Mutating a nanobody against a Campylobacter toxin

A phenylalanine sits among the lysines and acidic side chains on the helical side of this binding site, which continues onto neighboring strands. The target is a RelE/ParE family toxin from Campylobacter, and the binder is a nanobody.

Target sequence: MNYEIIIDTKPNSFLKKLAKTTPKDFNKIDGFLKRLESIQEPLKLPNCTKLVAFSDNRYRWRLGNHRIIAIIAKNQIQIIHIAKRDEKTYG

Starting binder: DVQLVESGGGVVQPGGSLRLSCVASGYKFKDQNMGWYRQAPGKEREKVAHIVSEFVTRYADSAKGRFTISRDESKNTVYLQMNSLRPEDTAAYYCRAVKELTEDKYWGQGTLVTVSS

Modelled complex:
Amino acid sequence: MNYEIIIDTKPNSFLKKLAKTTPKDFNKIDGFLKRLESIQEPLKLPNCTKLVAFSDNRYRWRLGNHRIIAIIAKNQIQIIHIAKRDEKTYG
Amino acid sequence: DVQLVESGGGVVQPGGSLRLSCVASGYKFKDQNMGWYRQAPGKEREKVAHIVSEFVTRYADSAKGRFTISRDESKNTVYLQMNSLRPEDTAAYYCRAVKELTEDKYWGQGTLVTVSS
């Protein structure tokens, strides 16, 4: 059972900027999103954490200098946020 | 209220090329998840290509290297350029859109592609 990856407007805008400014990070993130489409249990990956404070079935993957946040529904992973991991600004 | 209309299907010889078009109406699909699927007789519908932006595209293994998905936002149109066509590419091809807010999935009525000698 493979998940369909849907990328919301905000994370898509982030990716477009990243592709122009930091292509190596873009390629790493894009490659990871492709991997999420091909594996059977993307929510069981060691870099994945369920964000239990949210009621909307929200998950986070940590990937290098970035984090990826998605909402999971019927065979769909909806990417709602992609951000750089900057612990100084995460407050 | 979103309507998707495919065109560009037809009969072509093996090795030939076709360009499919999908015109959206009733919705501007800039930065929307758009794609092409196909269904051959007796088989399940399968993803062929997916576009989110000029930088983010995806292809099924069967399409990789032969097909190119692209978008013209000024015409609200998504394209599938199909090169080096093979008989196994024969199928009904469907355009698909997914709205960000509602998770609604929209399908066109399909355009038939036949690859035969």

All structures here are computed, and every effect on binding comes from calculation rather than experiment. Numbering runs sequentially along each chain, without an antibody scheme. Each step mutates the template, meaning the best design so far, and the phenylalanine above is target F26.

Step 1. If the binder takes R58S, the complex is predicted to form far less readily. In the template, this CDR2 arginine forms salt bridges with target D30 and E37 and lies against K34, despite their like charge. The variant has no reliable pose. Serine probably lacks the reach and charge this acidic patch needs, and the template stands.

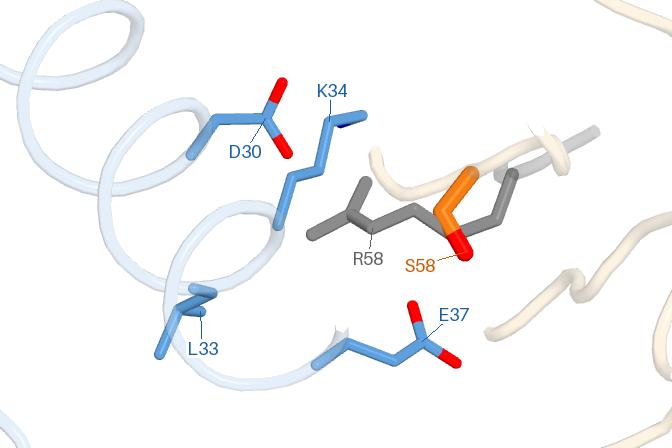
R58S beside target D30, K34 and E37, with the old side chain gray, the new one orange and target residues blue. Here and below, any dashes link polar atoms that lie close in one sampled model; the discussion ignores those that don't recur across predictions.

Step 2. F55Q with E100R is expected to weaken binding greatly. Binder F55, in CDR2, rests against target K16, A19, K20 and F26, while E100, in CDR3, hydrogen-bonds to T9 close to the acidic D8. Arginine might seem a natural partner for D8, but the variant cannot be placed with confidence. Either mutation could be responsible, and neither is kept.

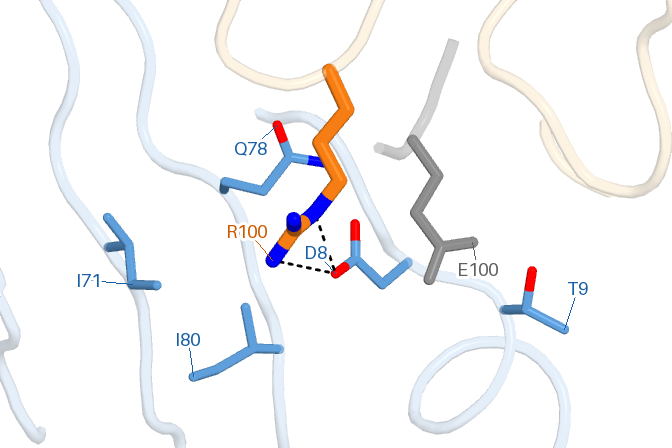
E100R near target D8, T9 and Q78.

Step 3. The V56I, R96K variant is modelled as a far worse binder than the template. Binder V56 in CDR2 touches target F26, and R96 in CDR3 pairs with target E4. Both mutations are conservative, yet no dependable pose emerges to explain the loss. Both are dropped.

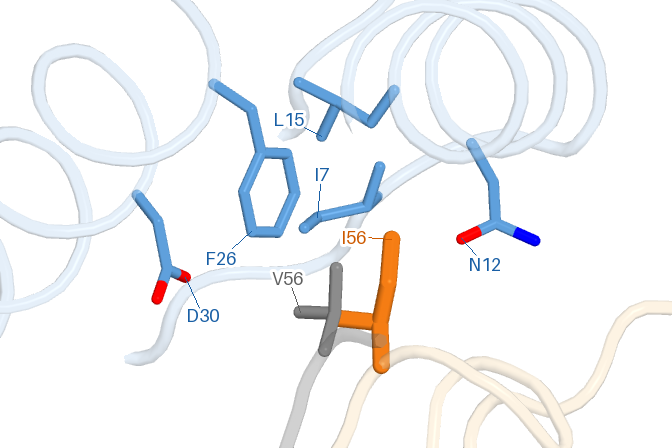
V56I near target L15 and F26.

Step 4. Under N33L and R58H, predicted affinity falls sharply. Binder N33, in CDR1, touches target I6 and hydrogen-bonds to the backbone of I7, a bond leucine's side chain cannot make. Histidine is shorter than arginine and mostly uncharged, so it probably serves target D30 and E37 poorly. The pose is uncertain, and the template stays.

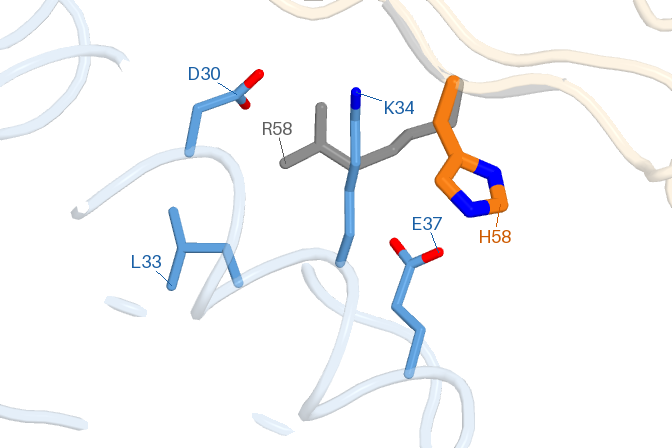
R58H laid onto the earlier design's pose, beside target D30, K34 and E37.

Step 5. For Q32Y with V98Y, the computed change in binding is a large decrease. Binder Q32 in CDR1 only grazes target T9, while V98 in CDR3 sits on I6. Tyrosines may crowd this strand, though no trustworthy pose is available to show it. Neither is kept.

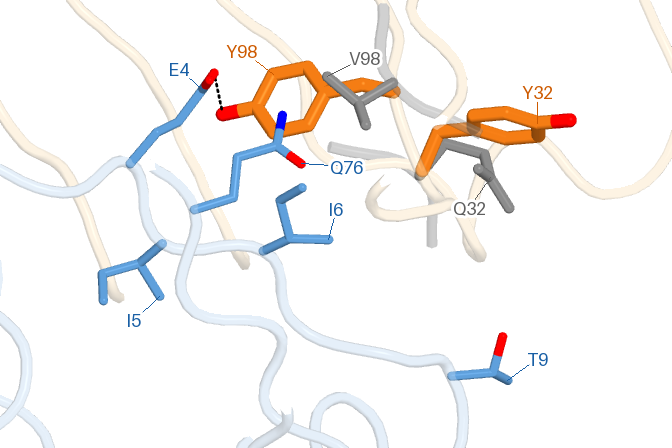
V98Y and Q32Y near target E4, I6 and T9.

Step 6. With F55M and R96K, the complex is predicted to form much less readily. Methionine puts a flexible chain where a flat ring met target K16, A19, K20 and F26, and lysine offers E4 fewer hydrogen-bond donors than arginine. The variant finds no convincing pose and is set aside. R96K has now appeared in two large losses, though never alone.

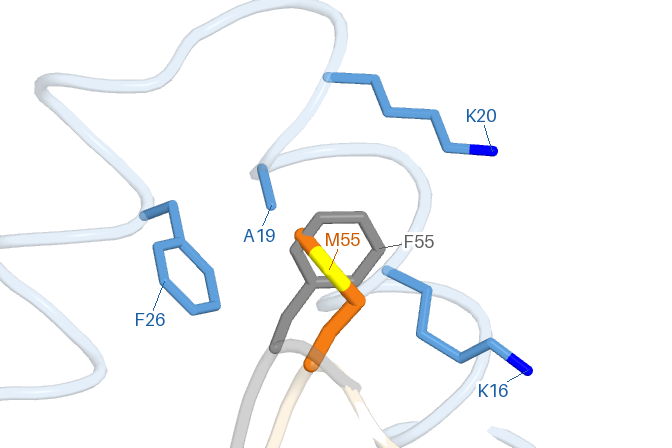
F55M among target K16, A19, K20 and F26.

Step 7. V52F, F55Y and E100V together are expected to weaken binding. In CDR2, binder V52 touches target I7 and N12, whereas F52 covers I5 and I7 and makes a backbone hydrogen bond to N12. Y55 keeps the old ring's neighbors. V100 touches target I6 and D8 but gives up the hydrogen bonds to T9, and binder D31 loses its salt bridge with K16. These gains and losses cannot be separated, and the template stands.

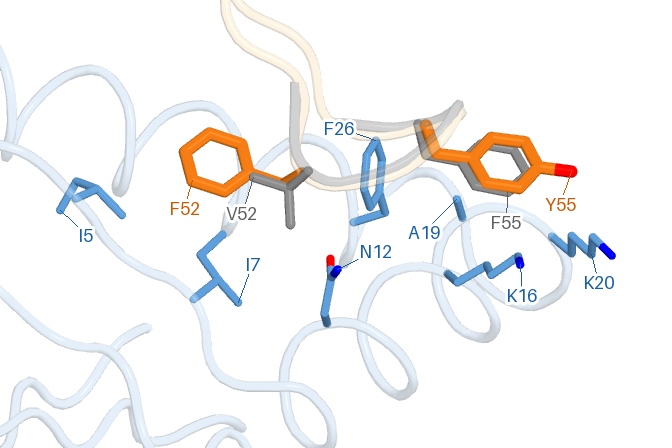
F55Y and V52F near target I5, I7, K16 and F26.

Step 8. The E100Y variant is a far worse binder than the template in the prediction. Glutamate lay against target D8 and bonded to T9, with its backbone bonded to Q78. Tyrosine removes the like charge but leaves no credible pose, perhaps because the ring is too bulky beside this loop. It is discarded.

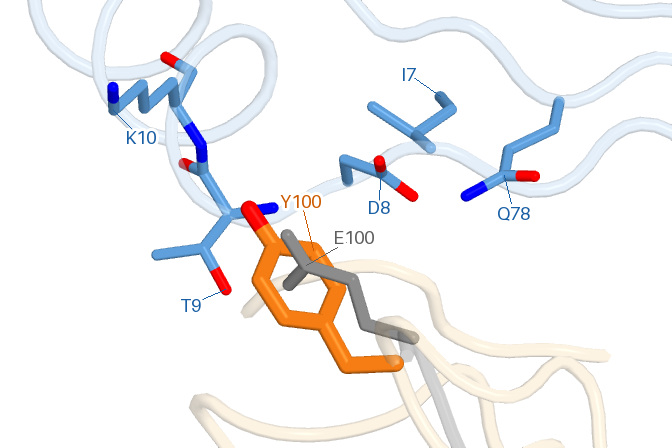
E100Y laid onto the earlier design's pose, near target D8, T9 and Q78.

Step 9. Under S53N, E100V and E103L, predicted affinity goes up. In CDR2, N53 keeps serine's contact with target K16 and adds a hydrogen bond to N12. V100 gives up the bonds to T9 but retains the D8 contact and the backbone bond to Q78, without a like charge. In CDR3, E103 had no steady partner, whereas L103 lies against target I6 and Q78. Any of these could help, and all three enter the template.

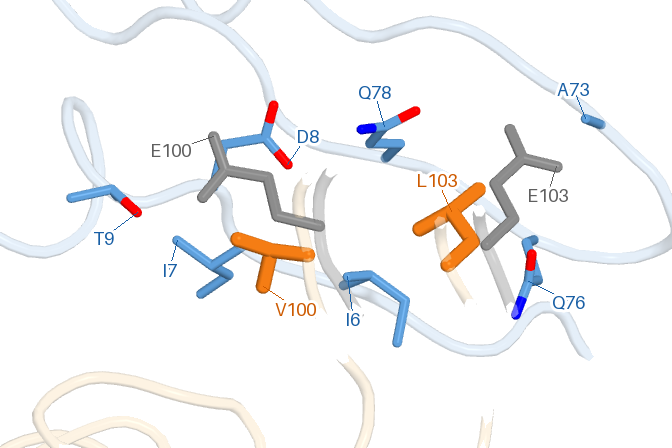
E100V and E103L near target I6, D8 and Q78.

Step 10. For F55T, V98I and L103Y, the calculation gives a large drop in binding. Threonine removes the ring beside target F26, while the other mutations enlarge side chains already resting on I6. Lost packing and crowding are both plausible, but the pose is too uncertain to tell. None is kept.

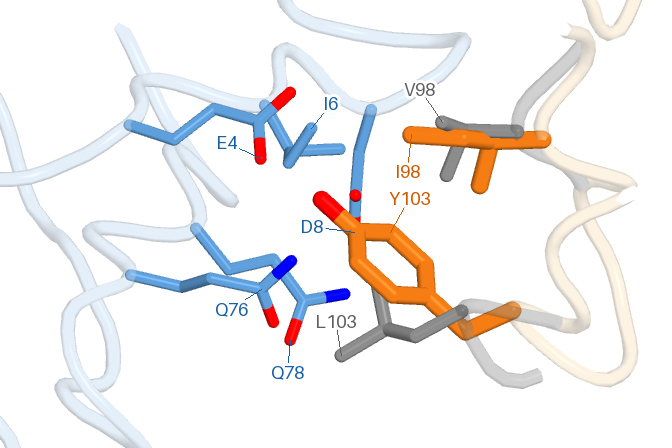
L103Y and V98I laid onto the earlier design's pose, near target I6, Q76 and Q78.

Step 11. If the binder takes N53Y, F55I and R96A, the complex is expected to form far less readily. These remove the amide bonded to target N12, the ring against F26 and the charge paired with E4. No reliable pose remains to apportion the loss, and the template is unchanged.

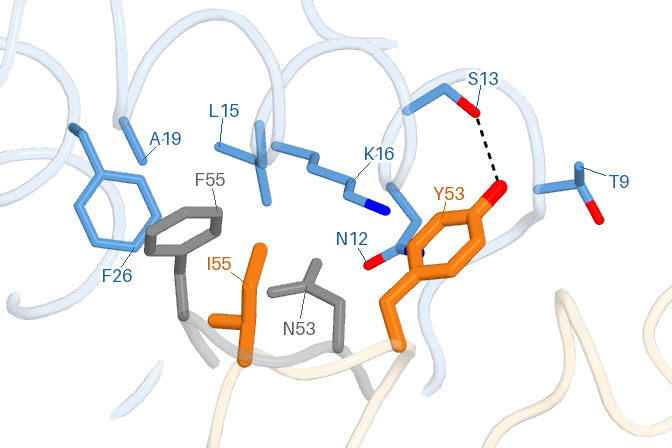
N53Y and F55I near target N12, K16 and F26.

Step 12. L103I is predicted to leave binding about the same. Isoleucine keeps leucine's contact with target Q78 but no longer touches I6, suggesting that this particular contact is dispensable. The template retains leucine.

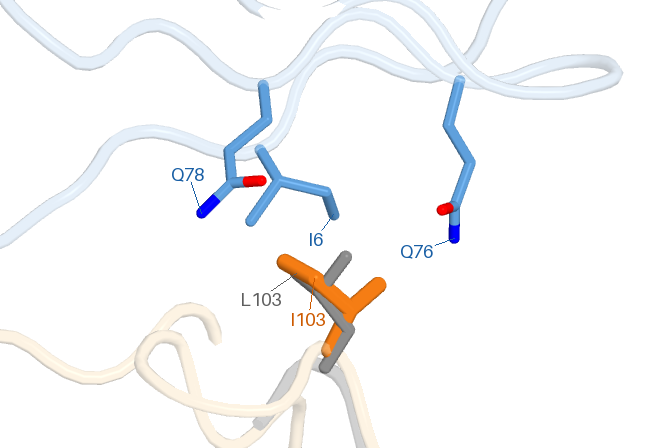
L103I near target I6, Q76 and Q78.

Step 13. The V56A, L103R variant is computed to bind far worse than the template. A56 only brushes target F26 and D30, where valine sat against F26. R103 leaves I6, touches A73 and hydrogen-bonds to Q78. Elsewhere, binder K47 gains a salt bridge with target E37 while binder K105 loses one with E4. The new polar contacts may not repay the lost nonpolar packing, and both mutations are dropped.

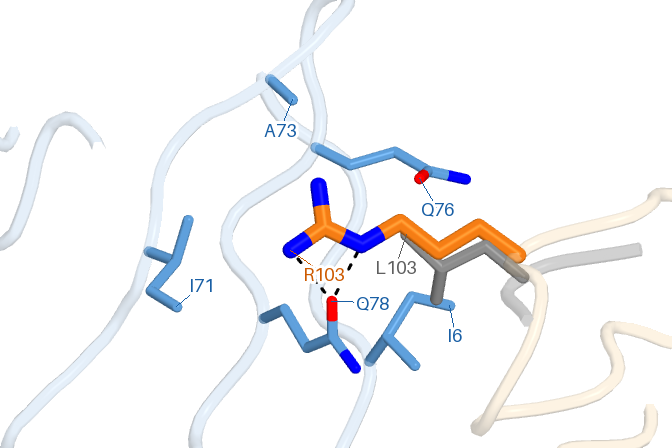
L103R near target I6, A73 and Q78.

Step 14. Under N33Q, predicted affinity rises. Asparagine hydrogen-bonded to the backbone of target I7, and the longer glutamine bonds to that of I5 as well, still touching I6. Binder V100 also gains contact with I6, although K105 loses its salt bridge with E4. The extra reach probably lets the amide fit the strand's exposed edge, and Q33 joins the template.

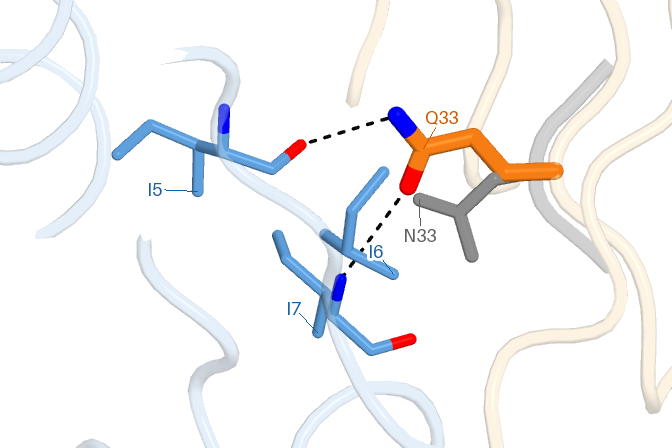
N33Q beside target I5, I6 and I7.

Step 15. For N53L, the predicted change in binding is a steep decrease. Asparagine hydrogen-bonded to target N12 and lay against K16. Leucine is similar in size but nonpolar, and the variant cannot be confidently positioned. This spot seems to prefer a small polar side chain, so N53 stays.

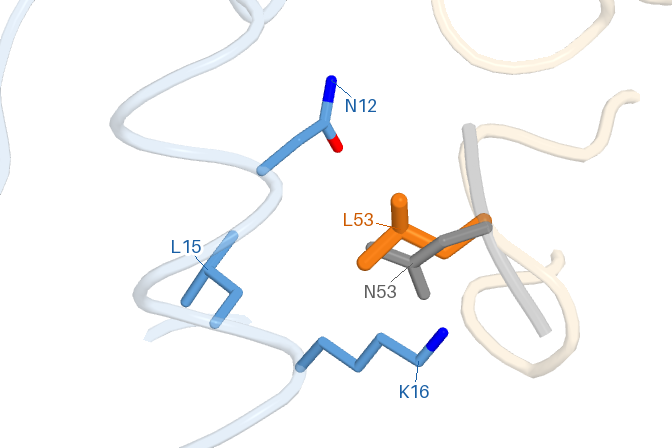
N53L near target N12, L15 and K16.

Step 16. With V52F and V56I, the complex is predicted to form more readily. F52 trades valine's packing against target N12 for I5, keeping the I7 contact and the backbone bond to N12. I56 still touches F26 and now reaches L15. Both plausibly fill out a hydrophobic surface, and both enter the template. Each appeared earlier in a losing combination, so those losses may reflect the accompanying mutations or the different template.

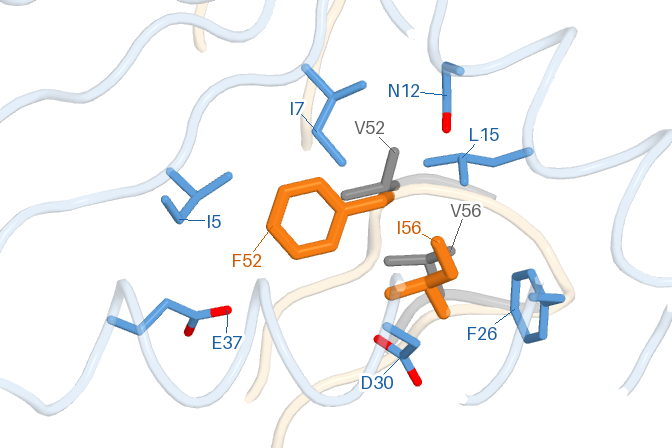
V52F and V56I near target I5, I7, L15 and F26.

This last template is the best design overall, carrying N33Q, V52F, S53N, V56I, E100V and E103L. It has a confidently modelled interface and is predicted to bind far better than the start.

Final binder: DVQLVESGGGVVQPGGSLRLSCVASGYKFKDQQMGWYRQAPGKEREKVAHIFNEFITRYADSAKGRFTISRDESKNTVYLQMNSLRPEDTAAYYCRAVKVLTLDKYWGQGTLVTVSS

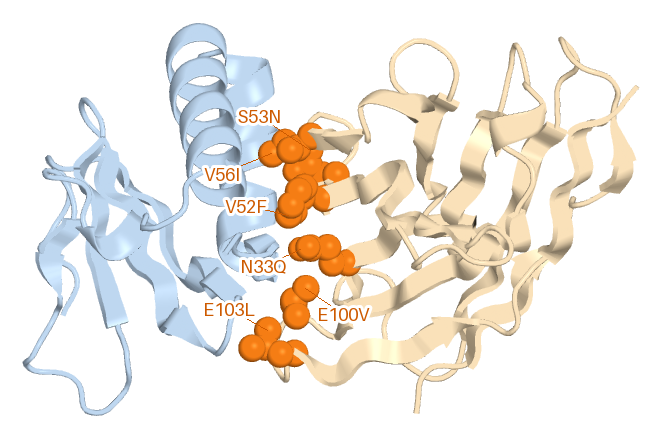
The final complex, with the target pale blue, the binder pale orange and side chains that differ from the start as orange spheres.

Against this target, the predictions favor hydrophobic coverage flanked by well-placed polar groups. Binder F52, F55 and I56 cover target I5, I7, L15, A19 and F26, while the moderately sized aliphatic V98, V100 and L103 gather around I6. Glutamine at binder position 33 suits the strand backbone, and a small polar residue at 53 suits target N12. Arginine at 58 meets D30 and E37, and arginine at 96 meets E4.

The clearest mutations to avoid, each predicted to be costly on its own, are serine at 58, leucine at 53 and tyrosine at 100. The predictions also favor keeping F55 and R96, and avoiding tyrosine at 98 or 103 and alanine at 56, though that evidence comes only from combined mutations.